The binder covered a surface of the MmcB family DNA repair protein from Alphaproteobacteria made up of two neighboring features. One was a pair of strands that carried both nonpolar and charged side chains and were joined by a tryptophan-bearing turn. The other was a proline-rich loop leading into a short helix.

The target sequence was: MLEPSERSADDRAAAKLTAETTRGVGRHLVSRGYAVLTEFTLANNRRADVIGLSDGGTFAIVEVKVSVADLRSDTKWPEYEDFCDRLYFAVPPGFPSERAPKRAGLIIADSWGGEIVREASEMGLHGSRRKALTLHFARAAAQRHQRLVDPRI

The starting design, a 65-residue minibinder, was: SEEEIVEELRMKIRRYLFEEAKKGEKKGKNIDPLQQLLKEMNPMKSVEEFVKIYERIKKAVEELQ

Co-folded model of the target and the binder:
Amino acid sequence: MLEPSERSADDRAAAKLTAETTRGVGRHLVSRGYAVLTEFTLANNRRADVIGLSDGGTFAIVEVKVSVADLRSDTKWPEYEDFCDRLYFAVPPGFPSERAPKRAGLIIADSWGGEIVREASEMGLHGSRRKALTLHFARAAAQRHQRLVDPRI
Amino acid sequence: SEEEIVEELRMKIRRYLFEEAKKGEKKGKNIDPLQQLLKEMNPMKSVEEFVKIYERIKKAVEELQ
């Protein structure tokens, strides 16, 4: 077990790496025509790290993992499969990619951007869930925008 | 400036490594060596550093054959 001061420094480093990887994912998805939200709460109360909505109405969810321990401790990631057409793990350069579940896609990302290096299988959302998720995404985006333009001081 | 040259080299080699990583993944190859090179390139600030890594890049790509 790390000493408290060492654990605090490790936590900051992991948080920074997570933010950098998430930024690269967002940049990549935007370049591919997705509208993007981060930390998006799904109807099952899980919070997706990144969710993208394509111009064709399809959803991609990206889960950011910055260490093997981070990946191993997440036993609930399959719960995202019911809320997207494509599911990816995103990892920073140097991550041991062989550890990422093969049935999901894989993105390598850093603060410069990212790239899909293994494409996800398309799972196909059921139409009623797609409609509900599209409405939820739109409302979340509008609510976040309103908070930006009229922030509570 | 050297900074502009370095950034252009970084982005070009980066694109190449991502393209080869995609190919390796489709073949079921282990792409971790390419990921490691990406990580090592990120802090590089000189053309000389990229020249020194060139043979490692070439070898890592060849091993994905």

Helix 1 of the binder lay along the target's turn and strands, from W112 to R118, while helix 2 met the target's loop and helix, from P93 to S97. Below, residues numbered above 90 belong to the target and all others to the binder. The structures were modeled, and every outcome was a prediction drawn from those models, with nothing measured. Each mutant was made from the working design, the best one so far, and compared with it.

The first mutant, E25W/N30K, was computed to be strongly unfavorable. E25 in helix 1 had rested against V117 and formed a salt bridge with R118, while N30 in the following loop had touched E98. The mutant could not be placed reliably on the target. Tryptophan removed a charge and added bulk, but its effect could not be separated from that of the lysine.

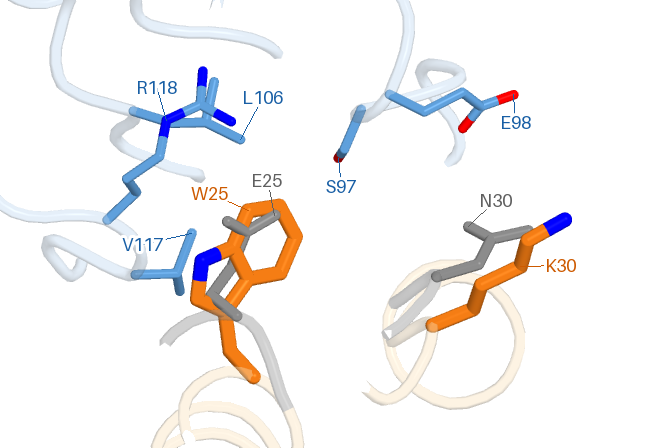
E25W/N30K is shown near target E98, V117 and R118, with old side chains in gray, new ones in orange and target residues in blue. These views use one predicted model apiece and draw its polar contacts as dashes; the text goes by what most predictions agree on, which may be fewer bonds.

In helix 2, D32N/Q35R was computed to be highly unfavorable. D32 had lain against P96 and hydrogen-bonded to the backbone and side chain of S97. Q35 had made hydrogen bonds to G94, F95 and S97 and touched I108. No dependable binding mode remained, perhaps because a neutral amide and a long, charged side chain could not together reproduce this network.

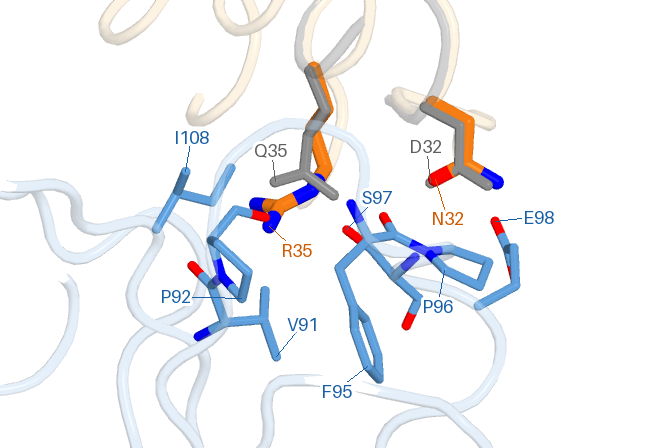
D32N/Q35R is overlaid on the earlier pose beside target F95, P96, S97 and I108.

R14H/K22M changed two basic residues of helix 1 and was computed to be very unfavorable. R14 had paired with D110 and leaned on W112, and K22 had paired with E115 beside V117. The mutant's position on the target was uncertain. Methionine is uncharged and histidine mostly so, making the loss of the salt bridges a likely cause.

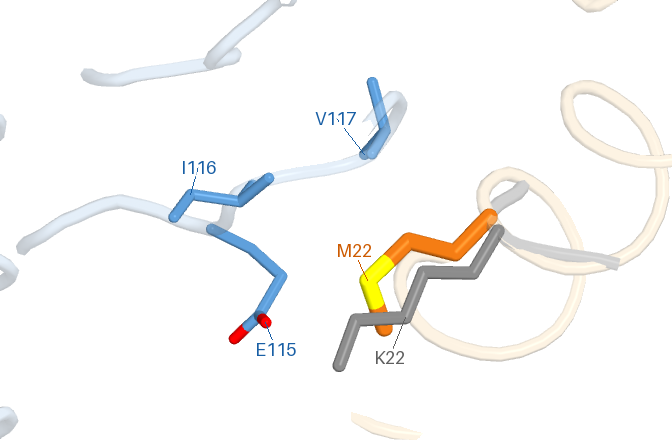
K22M is overlaid on the earlier pose near target E115, I116 and V117.

The single mutation E25G was computed to be unfavorable by a wide margin. Glycine left no side chain to cover V117 or pair with R118, and no convincing complex emerged. Because glycine also tends to destabilize helices, the cost may have come from lost contact, a looser helix 1, or both.

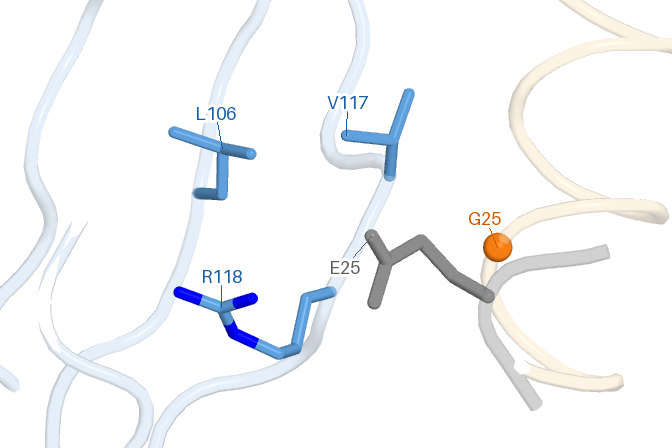
E25G is shown with target L106, V117 and R118.

For I31S, the computed outcome was strongly unfavorable. I31 had only grazed S97, I108 and V117, so its target contacts did little to explain why the mutant lacked a well-defined placement. The isoleucine may have helped hold the two binder helices together.

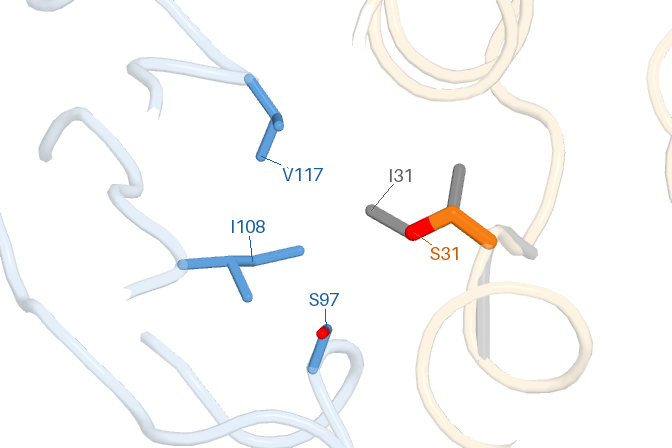
I31S is superimposed on the earlier pose among target S97, I108 and V117.

The pair D32H/L38M was computed to be unfavorable. Histidine replaced the carboxylate that had hydrogen-bonded to S97, and flexible methionine replaced the branched leucine that had sat against P93. The resulting model was too uncertain to reveal new contacts, and either mutation could have been responsible.

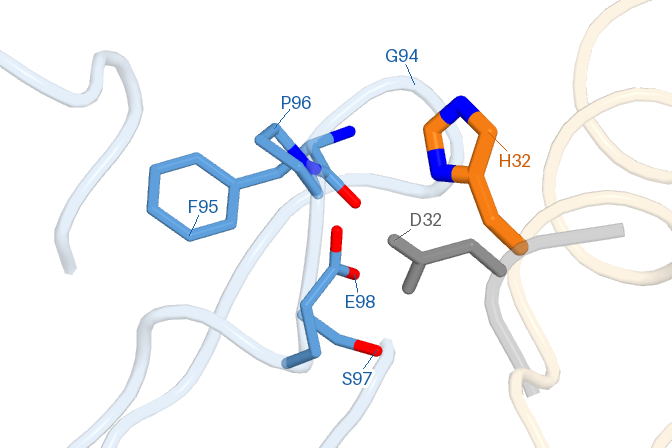
D32H is shown beside target P96, S97 and E98.

F18R, in helix 1, was computed to be very unfavorable. The phenyl ring had lain against I108 and E115, whereas the arginine mutant had no clear docking position. Arginine might in principle have paired with E115, but a charge was probably a poor substitute for a flat, nonpolar ring next to I108.

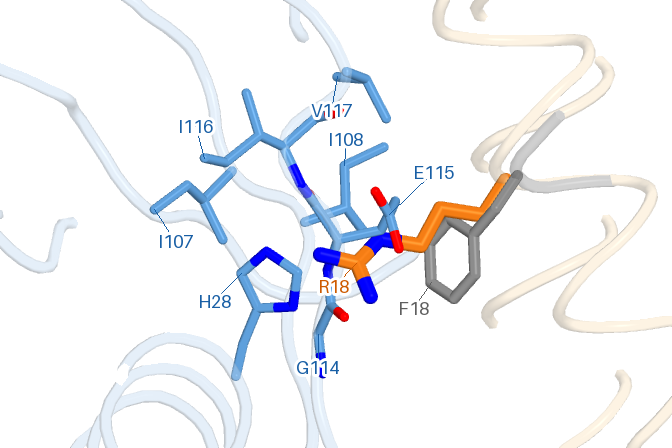
F18R is overlaid on the earlier pose near target I108, G114 and E115.

With K39L came a change computed to be highly unfavorable. K39 had lain along P93 and G94 without forming a salt bridge, so a nonpolar replacement was chemically plausible. Yet the mutant could not be docked with confidence. The old contacts offered no clear reason, although branched leucine may have fitted the loop less well than slender lysine.

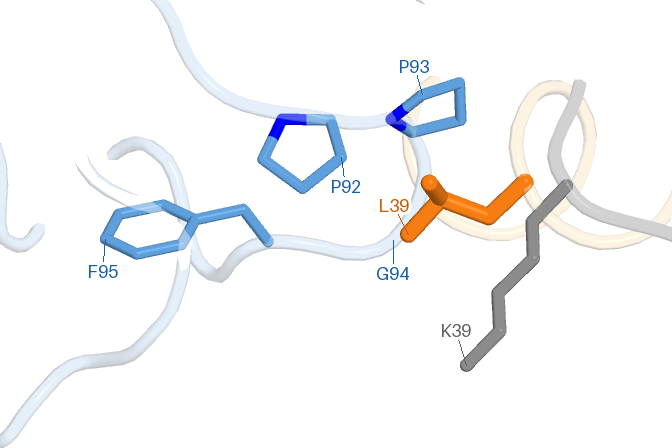
K39L is superimposed on the earlier pose beside target P92, P93, G94 and F95.

R10W, in helix 1, was computed to be favorable. Arginine had rested on the target's W112 without a charged partner, and tryptophan kept that same neighbor. Its broad indole ring probably offered a better nonpolar match to the target's own ring. This mutant became the working design.

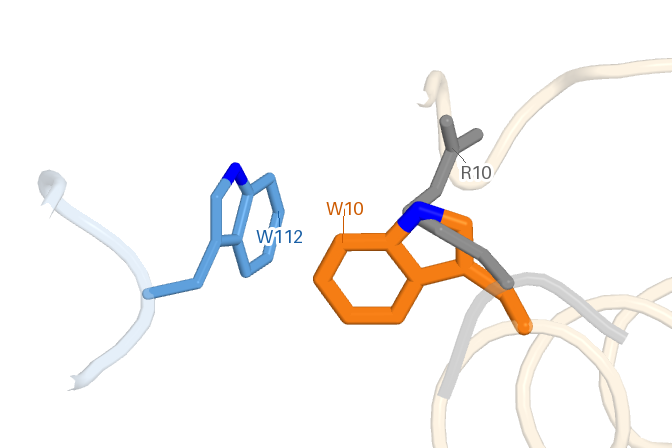
R10W is shown next to target W112.

One helical turn along, R14Y was computed to be strongly unfavorable. In the working design, R14 formed a salt bridge with D110, which tyrosine could not supply, and the mutant had no reliable placement. An aromatic ring had suited position 10, but position 14 faced an acid and appeared to need different chemistry.

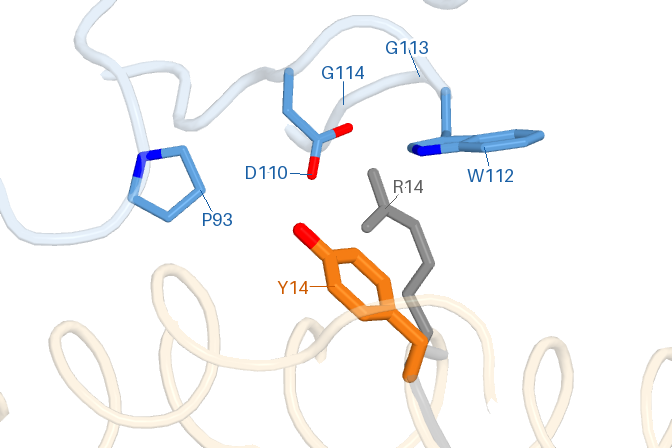
R14Y is overlaid on the earlier pose near target D110, W112 and G113.

Tested alone, Q35R was computed to be very unfavorable. In this background, glutamine hydrogen-bonded to the F95 backbone and touched I108. With arginine the complex became poorly defined, suggesting that a longer, charged side chain was hard to accommodate between the target's loop and strand.

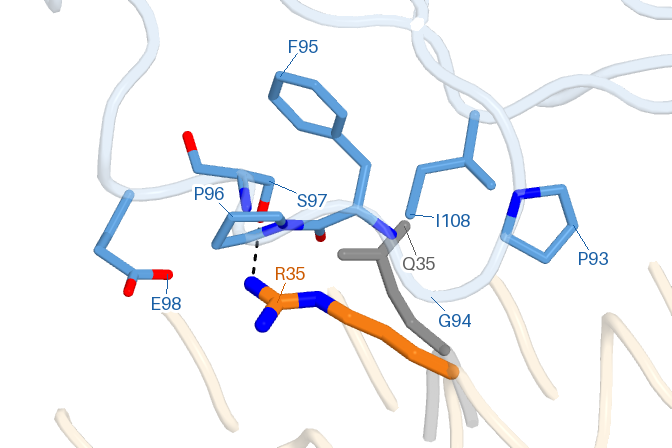
Q35R is shown among target G94, F95, S97 and I108.

The double mutant W10M/R14K was computed to be unfavorable to a large degree. It removed the ring that met W112 and shortened the side chain that paired with D110, and no trustworthy model of the complex resulted. Keeping a positive charge at position 14 was not enough here, though the penalty could not be assigned to either mutation alone.

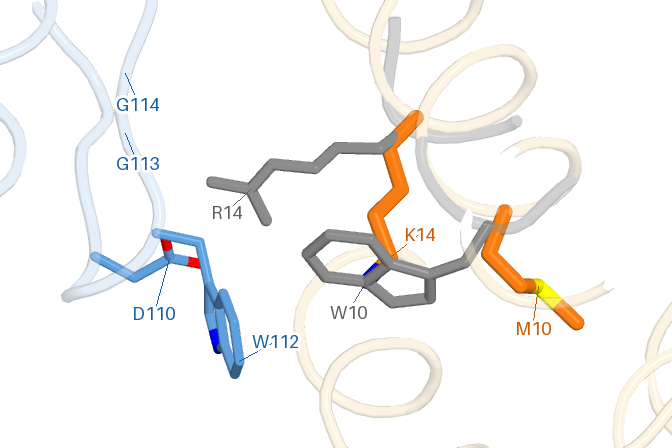
W10M/R14K is superimposed on the earlier pose beside target D110 and W112.

In helix 2, L38D was computed to be highly unfavorable. Leucine had covered the nonpolar ring of P93, and the aspartate mutant found no clear position on the target. A short, charged side chain would cover proline poorly and might also have been repelled by nearby D110.

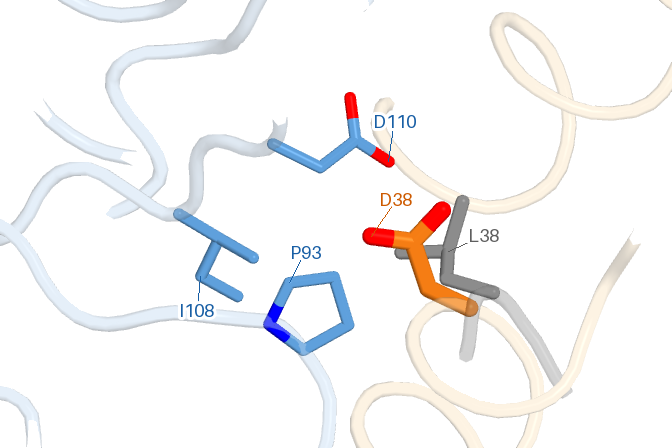
L38D is overlaid on the earlier pose near target P93, I108 and D110.

For Q35M, the computed outcome was favorable. Methionine gave up the hydrogen bond to the F95 backbone but stayed against I108, and elsewhere D32 regained contact with P96. The hydrogen bond was evidently dispensable, and an uncharged, flexible side chain may have settled more easily beside I108. The working design now carried R10W/Q35M.

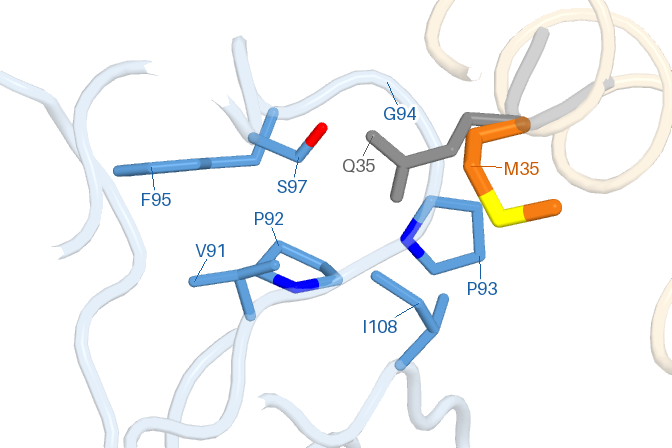
Q35M is shown with target P93, F95, S97 and I108.

The adjacent mutations M35S/Q36N were together computed to be favorable. S35 no longer reached I108, but it made a backbone-to-backbone hydrogen bond with G94 and also bonded to that backbone through its side chain. K39 came against G94 as well, while N36, like Q36, only brushed it. A small hydroxyl side chain may have let helix 2 engage the loop more closely, although neither mutation was tested alone. Both were carried forward with R10W.

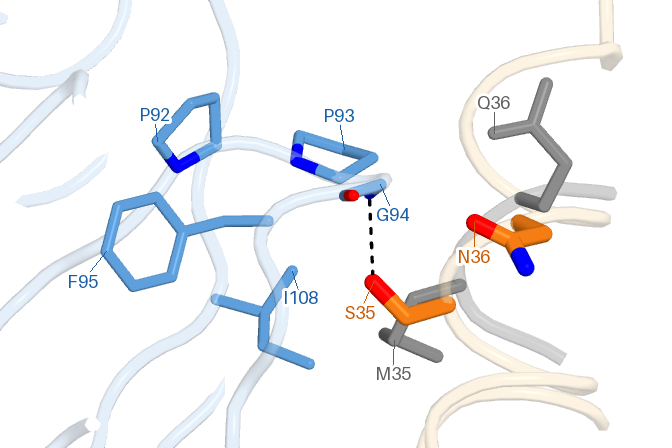
M35S/Q36N is shown beside target P93, G94, F95 and I108.

Back in helix 1, F18Y/E25V was computed to be strongly unfavorable. Y18 kept the ring's contacts with I108, G114 and E115. V25 still touched V117 and R118 but could not form the salt bridge, and I31 shifted from V117 to S97. These contacts alone did not show which mutation was costly.

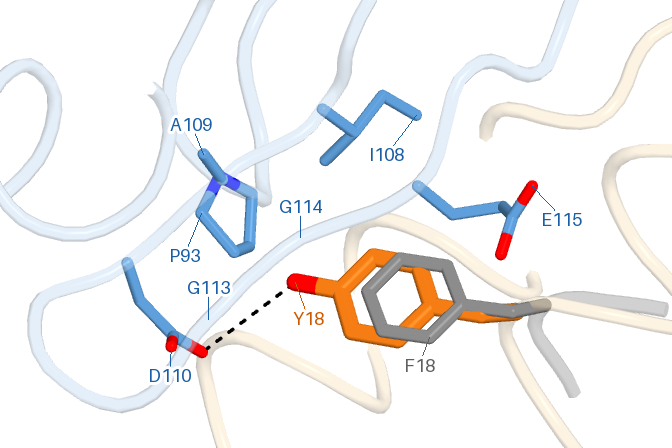
The F18Y mutation of the pair is shown near target I108, G114 and E115.

On its own, F18Y was computed to be unfavorable. Tyrosine retained phenylalanine's neighbors and even added a hydrogen bond to the I108 backbone. That bond may not have repaid the cost of stripping water from the hydroxyl. As with F18R, the result suggested that this site preferred a wholly nonpolar side chain.

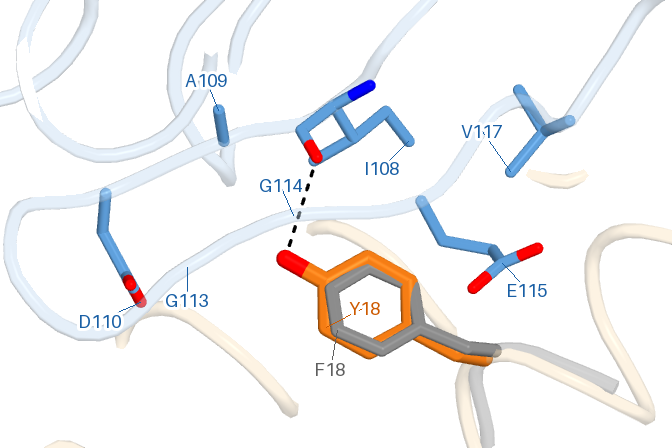
F18Y is shown with target I108, A109, G114 and E115.

The other half of the pair, E25V, was computed to be roughly neutral and was not kept. Valine lost the salt bridge but remained against V117 and R118, and the binder's N42 gained a hydrogen bond to W112. Set beside E25G, this suggested that having a side chain here mattered more than its charge. Even so, E25V had deepened the penalty of F18Y, so its neutrality depended on its surroundings.

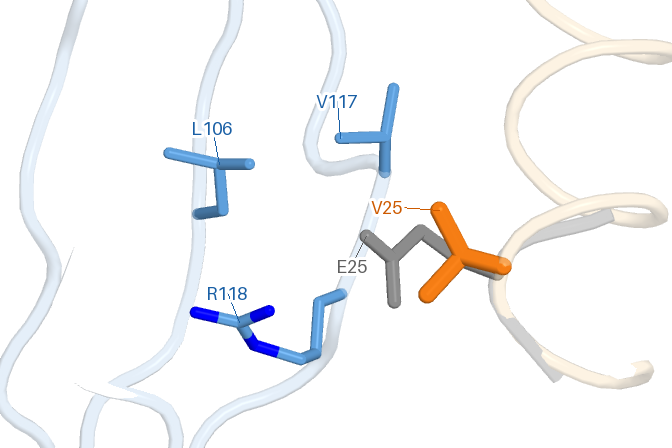
E25V is shown beside target L106, V117 and R118.

R14H by itself was computed to be very unfavorable. In the working design, arginine both paired with D110 and hydrogen-bonded to the G113 backbone, whereas the histidine mutant could not be placed with any certainty. Every mutant that replaced R14 had fared poorly, consistent with a need for arginine's combination of reach, charge and hydrogen-bond donors.

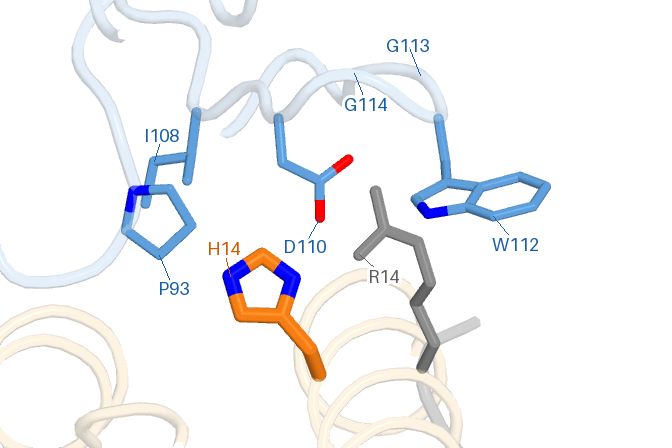
R14H is shown near target D110, W112 and G113.

The best design overall carried R10W/Q35S/Q36N. It was computed to be far more favorable than the starting design, and its interface was predicted with confidence.

Its sequence was: SEEEIVEELWMKIRRYLFEEAKKGEKKGKNIDPLSNLLKEMNPMKSVEEFVKIYERIKKAVEELQ

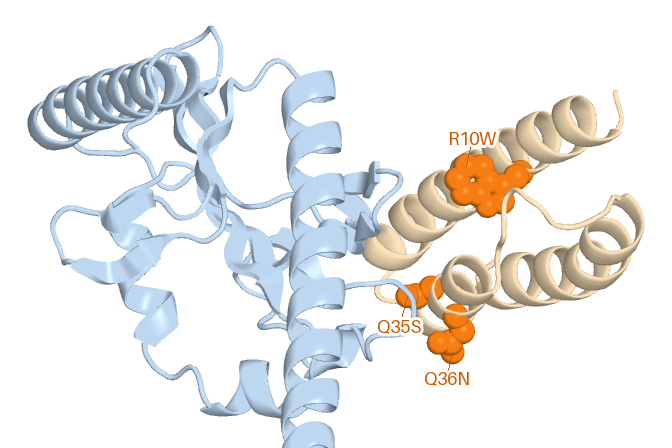
The whole final complex is shown with the target in pale blue, the binder in pale orange and the side chains of R10W/Q35S/Q36N as orange spheres.

Along the target's strands, the predictions favored a helix that alternated aromatic and basic side chains: tryptophan at position 10 against W112, arginine at 14 for D110 and the G113 backbone, and phenylalanine at 18 over I108. Lysine at 22 paired with E115, though it was never changed alone. Position 25 accepted either glutamate or valine against V117 and R118.

Along the target's loop, the predictions favored an uncharged residue at position 35, with the best result coming from serine bonded to G94 and accompanied by asparagine at 36. They also favored keeping isoleucine at 31, leucine at 38 against P93, and lysine at 39 along P93 and G94. Aspartate at 32 supplied hydrogen bonds to S97, but was varied only in double mutants. The changes to avoid were replacing R14, putting a charge at 18, 35 or 38, adding a hydroxyl to F18, shrinking position 25 to glycine or 31 to serine, and exchanging K39 for leucine. On this surface, an added hydrogen bond did not guarantee better predicted binding, and a lost one did not always weaken it.